Design review of a minibinder for a Bacteroidales DUF4488 domain-containing protein

Target sequence: MKRFFLLLTITAMSSIACLTAQNIPERFAGIWQQKQKITEKNGSERIVHLPVWKILNKDGTFCTFLIANRKGESIITTKGTFAITDETTYVEHITGSITDPSLVNKDNIIKYTFTTDNTMTLTYRMPGAAKEAVEMWTRVKMAMPGQER

Starting binder: EIELDLDNVSPSFPFILAAYFRFEEESDDGNSDSSSIREILADVLEDMLEMKGIDPDDVDFKELYKKYLRR

Predicted starting complex, target first:
């Protein structure tokens, strides 16, 4: 009797564990800053780095935060976990959000492309949105003490 | 000429703008923590406009948000 209940529990936990035990590739880990390309009236282009950051950790946790440059004040806007589902898609599971509390305990399916090792494009569609949102992100460079070559 | 569109300012701008107005309502209830958060959100919105060469004084956030809701 007890062994049958244990087997059912183990089976369900095994399915959950497979999802949560996914190894996060090193190229995802980092502090990422959102950027945007602006086309001027004369056709020239420039890159603007926005005050929007995302931290992706190797342990599968993430957060987003804003920094107001004038006063140096900051706010964590969204937090949760993420998992890589395939070569083009990852999922963010939101556990907290100041910007949209209705997203808490929901999943955000995100298409990703690494244009270089330090730049990525994220594409997603909000519920009810007519078109996809496209975000460009650059990894913040981190120089470590004693780094030489 | 580029028409001002919330997506053209930043993909994050509409979400921050919506949060700003949600905390405006809570601030009217006298919650001091909501007032501090609303000020940070406003500063970030203004920083984003300035980074795009837009004077924040030329923008009515409420009218811009109404355009977003109608999309």
């Amino acid at each position: 009797m007890k062994r049958f209940f244990l087997l059912l529990t183990i089976t369900a936990m095994s399915s959950i564990a497979c999802l949560t035990a996914q190894n996060i590739p090193e190229r995802f880990a980092g502090i990422w800053q959102q950027k945007q390309k602006i086309t001027e009236k004369n056709g020239s282009e420039r890159i603007v780095h926005l005050p929007v950051w995302k931290i992706l950790n190797k342990d599968g946790t993430f957060c987003t935060f804003l920094i107001a440059n004038r006063k140096g004040e900051s706010i964590i806007t969204t937090k949760g976990t993420f998992a890589i589902t395939d070569e083009t898609t990852y999922v963010e599971h939101i556990t907290g959000s100041i910007t949209d509390p209705s997203l808490v305990n929901k999943d955000n399916i995100i298409k990703y492309t690494f244009t270089t090792d330090n730049t990525m494009t994220l594409t997603y569609r909000m519920p009810g949105a007519a078109k996809e949102a496209v975000e460009m992100w650059t990894r913040v460079k981190m120089a470590m003490p004693g780094q030489e070559r | 000429e580029i028409e001002l569109d919330l997506d053209n300012v930043s993909p994050s701008f509409p979400f921050i703008l919506a949060a700003y107005f949600r905390f405006e309502e809570e601030s009217d209830d006298g919650n001091s923590d909501s007032s501090s958060i609303r000020e940070i959100l406003a500063d970030v919105l203004e920083d984003m406009l300035e980074m795009k060469g837009i004077d924040p004084d030329d923008v009515d956030f409420k009218e811009l948000y109404k355009k977003y809701l109608r999309r």

All structures and binding effects described here come from computation, not from measurement.

1. The first candidate was S12F, in the binder's first helix, where Ser12 hydrogen-bonded to target Gln34. With S12F introduced, predicted affinity fell, and serine was kept. The phenylalanine lay against target Gln34, Val52 and Glu135, but the hydrogen bond disappeared, as did the salt bridge from binder Asp7 to target Lys131. A rigid ring probably suited this partly polar site poorly.

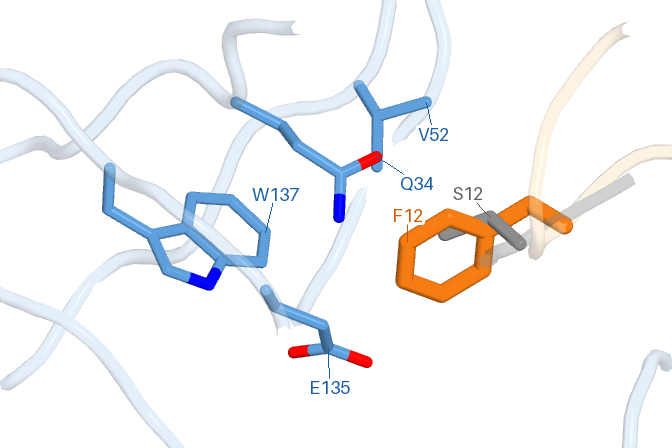
S12F beside target Gln34, Val52, Glu135 and Trp137, with the old side chain gray, the new one orange and target residues blue. In every panel, a dashed line is a polar contact in that particular model; the text goes by what most predictions agree on, which may be fewer bonds.

2. I16Y/E46W/E50D changed both helices. Binder Ile16 had touched target Leu66, while Glu46 and Glu50 formed salt bridges with target Arg70. The variant was predicted to associate less readily than the starting design and was dropped. Tyr16 additionally reached target Val52 and Thr99, but Trp46 merely rested against Arg70, and the shorter Asp50 made no steady contact. Lost charge pairing or crowding at position 16 could have been responsible.

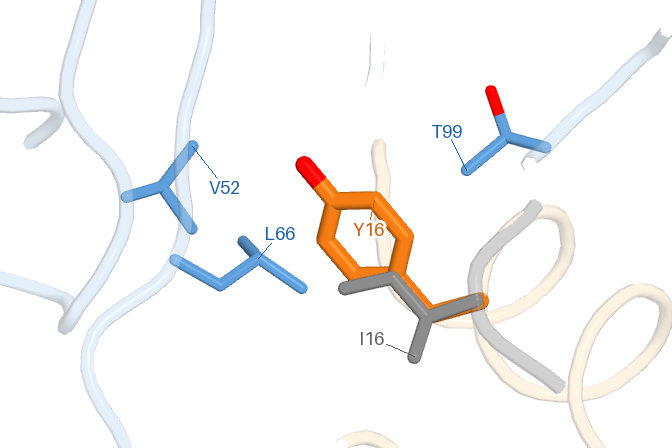
I16Y with target Val52, Leu66 and Thr99.

3. P11I/V44I/D47N replaced binder Pro11, a loop residue against target Glu135, and two residues of the second helix. Val44 had touched target Leu66 and Ala68, while Asp47 bonded to the backbone of target Asn69 and paired with Arg70. This candidate was expected to bind far more weakly and was discarded. It could not be placed reliably on the target, so the lost proline rigidity, added bulk and missing charge all remained possible causes.

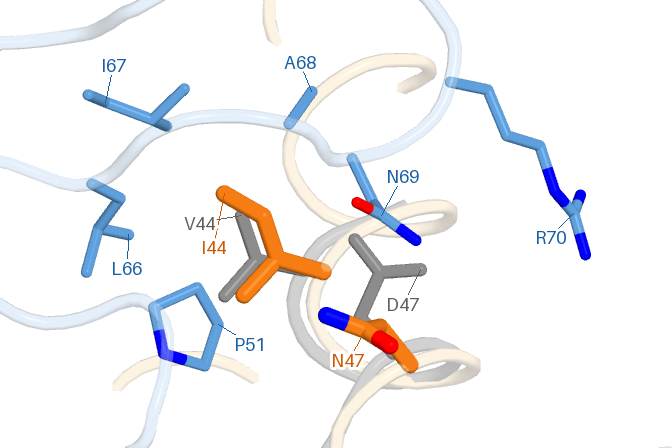
V44I and D47N near target Pro51, Leu66, Ala68, Asn69 and Arg70.

4. In S10Y/A19I/K52E, the outgoing binder residues were Ser10, hydrogen-bonded to target Gln34, Ala19, against target Thr99, and Lys52, against target Ile38. Carrying these substitutions, the modelled complex appeared far less stable, and the starting design stayed. No dependable binding arrangement emerged. Enlarging two small interface residues may have obstructed the fit, although the charge reversal could not be excluded.

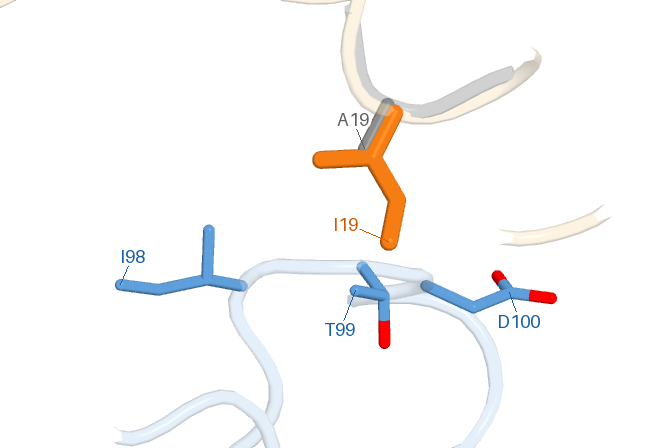
A19I, laid onto the earlier design's pose, with target Ile98, Thr99 and Asp100.

5. V9F enlarged a binder loop residue that only grazed target Gln36. With it introduced, predicted affinity rose sharply, and this became the best design so far. Phe9 itself still only brushed Gln36. Elsewhere, binder Pro11 gained contact with target Ala133, and binder Ser35 formed hydrogen bonds with target Glu73. The ring may have helped organize the binder, since its own target contact did not explain the gain.

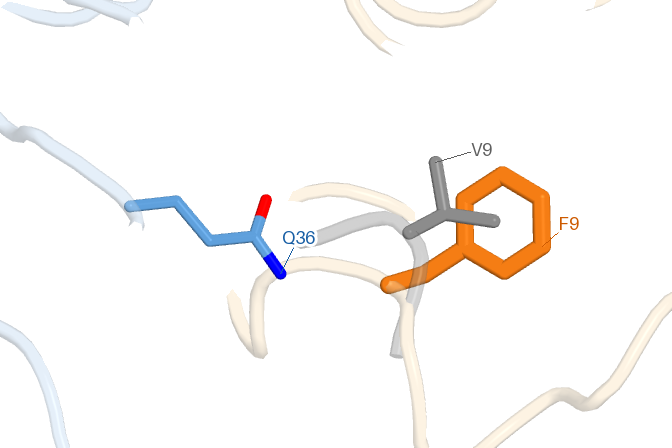
V9F beside target Gln36.

6. F9L/F15Y/F23Y altered that loop position again, along with binder Phe15, which lay against target Thr99, Asp100 and Met126, and Phe23, against target Ile98. The variant was predicted to associate less readily than the best design so far and was set aside. Leu9 remained marginal and Tyr23 kept Ile98, but Tyr15 retained only Met126. Binder Pro11 also lost target Ala133, consistent with Phe9 supporting the loop, though the substitutions could not be separated.

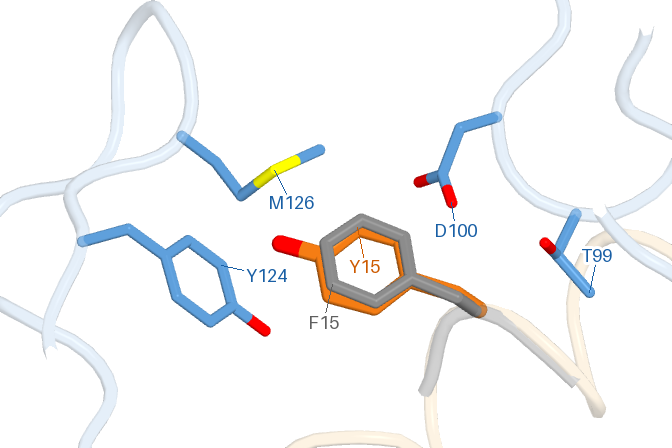
F15Y among target Thr99, Asp100, Tyr124 and Met126.

7. E25Q removed a charge from the binder's first helix, at a position without steady target contact. Binding was expected to be on par with the best design so far, so glutamate stayed. Gln25 also remained clear of the target. Binder Asp43 gained a salt bridge with target Lys71, while binder Ser35 lost its bonds to target Glu73, suggesting that those bonds were dispensable.

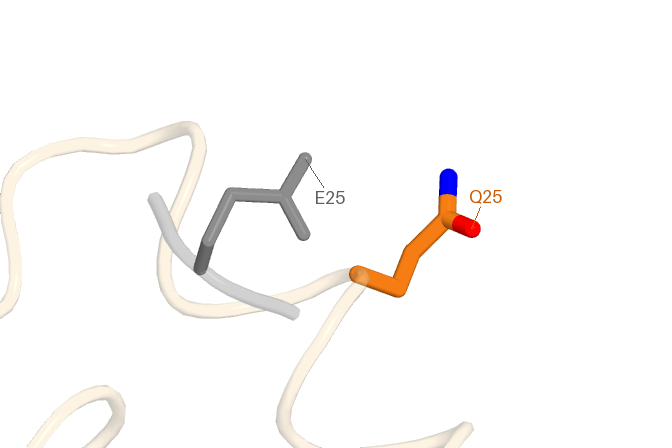
E25Q, with the old binder laid onto the new pose and no target residue close enough to draw.

8. A19Q lengthened the binder's first-helix alanine that faced target Thr99. Carrying A19Q, the modelled complex appeared less stable, and alanine was retained. Gln19 still touched Thr99, but binder Arg22 lost its hydrogen bonds to the backbone of target Ile98 and Thr99 and its contact with Pro101, pairing instead with target Asp100. The longer side chain probably disturbed the close approach of helix and target loop.

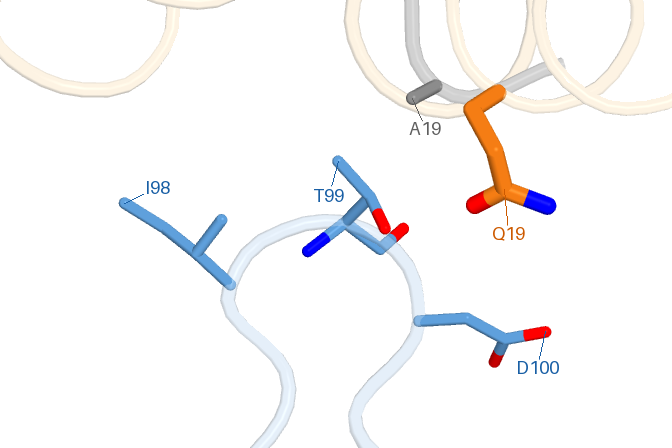
A19Q facing target Ile98, Thr99 and Asp100.

9. D7Y/P11M/R22W replaced binder Asp7, paired with target Lys131, Pro11, against target Ala133 and Glu135, and Arg22, which bonded to the backbone of target Ile98 and Thr99. With these introduced, predicted affinity fell steeply, and the candidate was abandoned. Its position on the target was too uncertain to interpret. Giving up polar anchors and a loop-stiffening proline together may have been too disruptive.

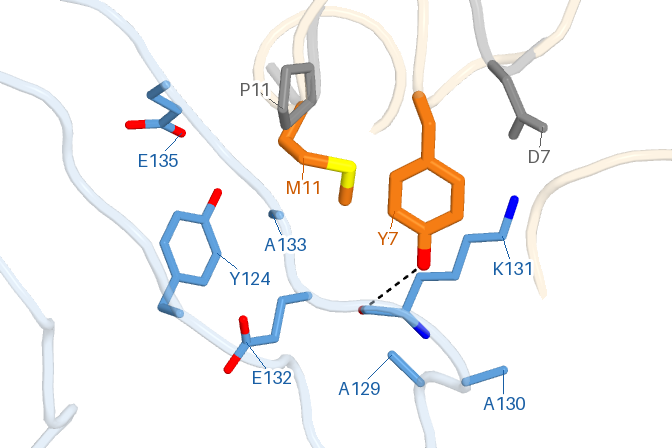
P11M and D7Y near target Tyr124, Lys131, Ala133 and Glu135.

10. I16W changed only the binder isoleucine resting against target Leu66. The variant was predicted to associate far less readily than the best design so far, and isoleucine stayed. Like the earlier tyrosine, Trp16 reached target Val52, Leu66 and Thr99, but binder Ser12 and Ser35 lost their hydrogen bonds to target Gln34 and Glu73, respectively. The large ring probably overfilled this site and shifted its neighbors.

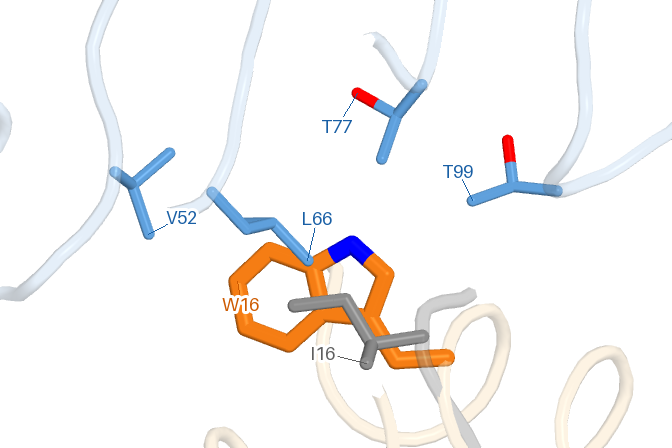
I16W with target Val52, Leu66, Thr77 and Thr99.

11. F15K/S32K/I37K placed lysines in both binder helices. Phe15 had touched target Thr99, Asp100 and Met126, Ser32 had no steady partner, and Ile37 touched target Ile75. This candidate was expected to bind more strongly and became the best design so far. Lys15 preserved the ring's contacts while adding a salt bridge with target Asp100 and a hydrogen bond to target Tyr124. Lys37 still lay against Ile75, and Lys32 remained free. A greasy stem with a charged tip plausibly suited the mixed surroundings of position 15, although that substitution was never tested alone.

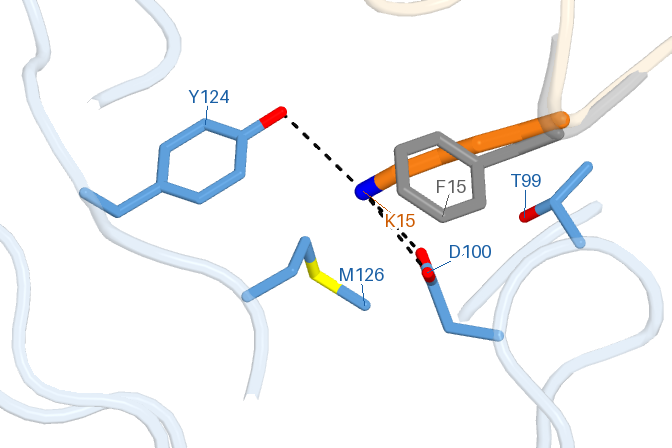
F15K among target Thr99, Asp100, Tyr124 and Met126.

12. D33E/I40L/K52Q modified the binder's second helix. Asp33 had no steady contact, Ile40 covered target Glu73, Ser74 and Ile75, and Lys52 touched target Ile38. Carrying these substitutions, the modelled complex appeared as stable as the best design so far, which was kept. Glu33 stayed free, Leu40 covered the same patch, and Gln52 kept Ile38 while adding a backbone hydrogen bond with target Arg46. Similar side-chain shapes probably preserved the fit.

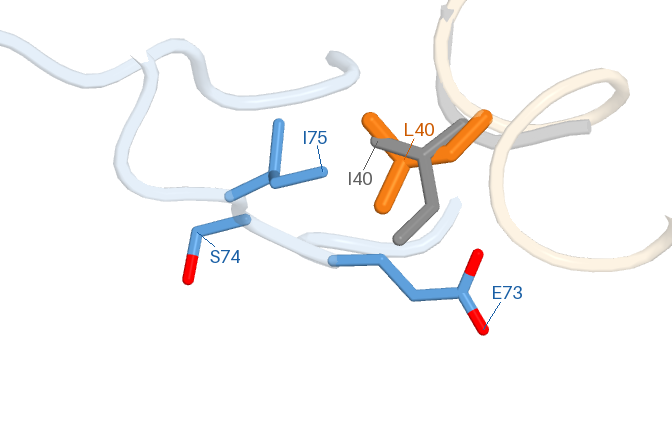
I40L against target Glu73, Ser74 and Ile75.

13. D47E extended the binder aspartate that touched target Asn69 and hydrogen-bonded to its backbone. With D47E introduced, predicted affinity held steady, and the substitution was not adopted. Glu47 kept those interactions, reached target Ala68, and bonded to the Asn69 side chain and Arg70 backbone. The cost of ordering a longer side chain may have offset the additions.

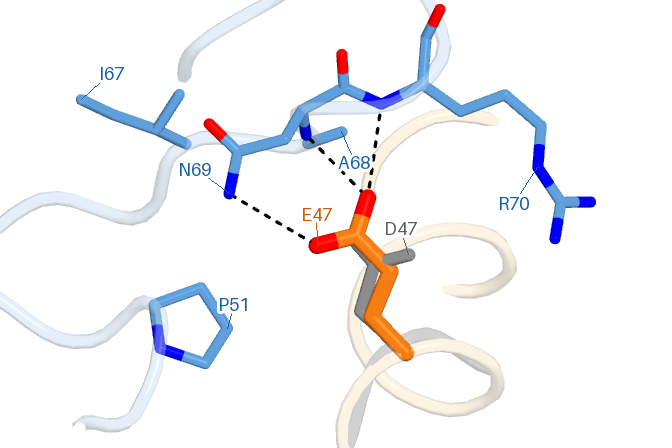
D47E beside target Ala68, Asn69 and Arg70.

14. F9Y/K15I/M51R changed binder Phe9, barely in reach of target Gln36, Lys15, bonded to target Asp100 and Tyr124, and Met51, which lay against target Leu50 and Pro51 and made a backbone hydrogen bond with Arg46. The variant was predicted to associate less readily and was dropped. Tyr9 remained marginal, while Arg51 kept the nonpolar contacts and bonded instead to the backbone of target His49. Ile15 touched only target Thr99, making the loss of lysine's interactions a likely, though unisolated, cause.

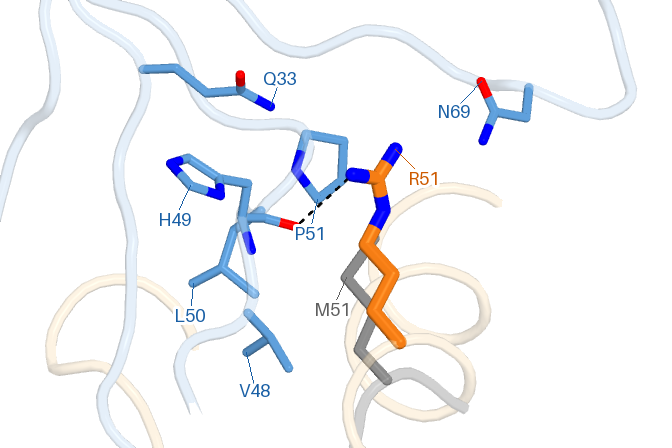
M51R near target Val48, His49, Leu50 and Pro51.

15. P11R/F23M/K52Y replaced binder Pro11, against target Ala133 and Glu135, Phe23, against target Ile98, and Lys52, against target Ile38. Binding was expected to match the best design so far, which therefore stayed. Arg11 retained only Ala133 and Met23 lost steady contact, whereas Tyr52 spread over target Gln36, Ile38 and Leu50 and hydrogen-bonded to Gln36. Gains and losses may have cancelled.

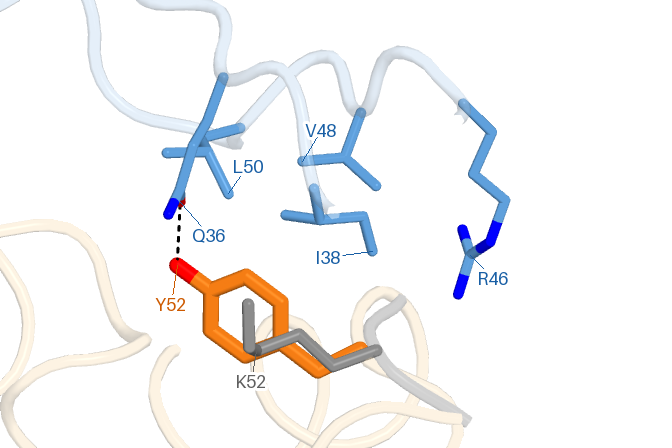
K52Y with target Gln36, Ile38, Arg46 and Leu50.

16. P11F/S12H/V44F put aromatic rings at three binder positions. Pro11 had touched target Ala133 and Glu135, Ser12 bonded to target Gln34 and touched Val52, and Val44 sat against target Leu66 and Ala68. Carrying these, the modelled complex appeared far less stable, and they were discarded. Phe11 kept only Ala133, His12 merely grazed Glu135, and Phe44 exchanged Ala68 for target Pro51 and Val52. Binder Ser10 and Lys15 lost their hydrogen bonds to target Gln34 and Tyr124, respectively, suggesting that the combined bulk displaced the binder.

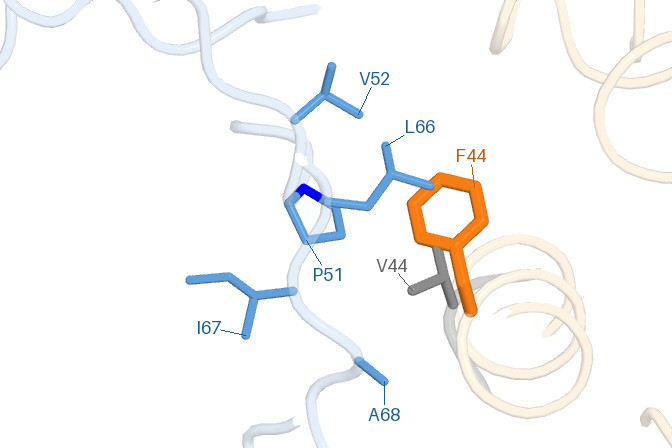
V44F with target Pro51, Val52, Leu66 and Ala68.

17. S12M replaced only the binder serine that bonded to target Gln34 and touched Val52. With S12M introduced, predicted affinity was essentially unchanged, and serine was retained. Met12 gave up the hydrogen bond but lay against target Val52 and Thr99. Its flexible chain probably found compensating contacts more easily than the rings tried here.

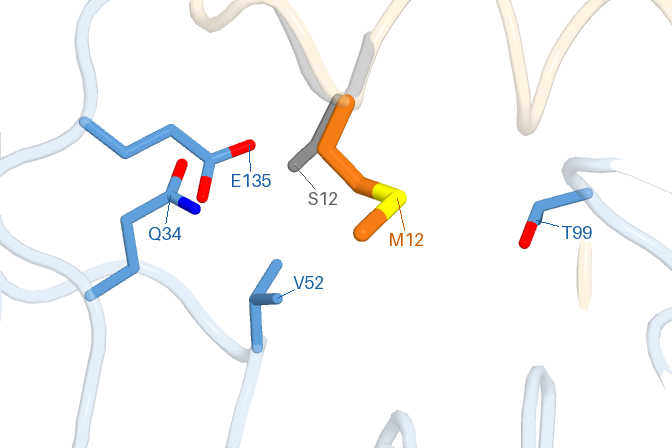
S12M among target Gln34, Val52, Thr99 and Glu135.

The best design overall came from candidate 11 and carried V9F/F15K/S32K/I37K. It was predicted to bind far more strongly than the starting design, through a confidently modelled interface.

Final binder: EIELDLDNFSPSFPKILAAYFRFEEESDDGNKDSSSKREILADVLEDMLEMKGIDPDDVDFKELYKKYLRR

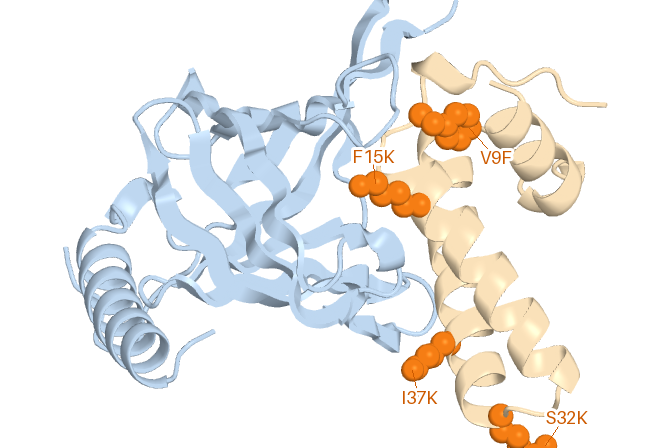
The whole final complex, with the target pale blue, the binder pale orange and side chains that differ from the start as orange spheres.

For this target, the predictions favored compact nonpolar residues at the center of the interface: binder Ile16 and Val44 against target Leu66, and a small Ala19 facing target Thr99. Around them, binder Phe23 and Leu41 covered target Ile98, Met48 and Met51 covered target Pro51, and position 40 appeared to accept isoleucine or leucine over target Ile75. Phenylalanine at binder position 9 gave the largest predicted gain, probably indirectly.

The favored polar contacts were binder Lys15 with target Asp100 and Tyr124, Arg22 with the target Ile98 backbone, Ser10 with target Gln34, and either acidic residue at position 47 with target Asn69. Binder position 12 accepted serine or methionine, and position 52 appeared tolerant of glutamine or tyrosine in combined substitutions.

The predictions argued against aromatic rings at binder positions 12 and 16 and against enlarging Ala19. Enlarging Val44 or removing the acidic residues near target Arg70 also looked risky, though these were tested only in combination. Extra contacts did not reliably raise predicted affinity, especially when they came at the expense of neighboring hydrogen bonds.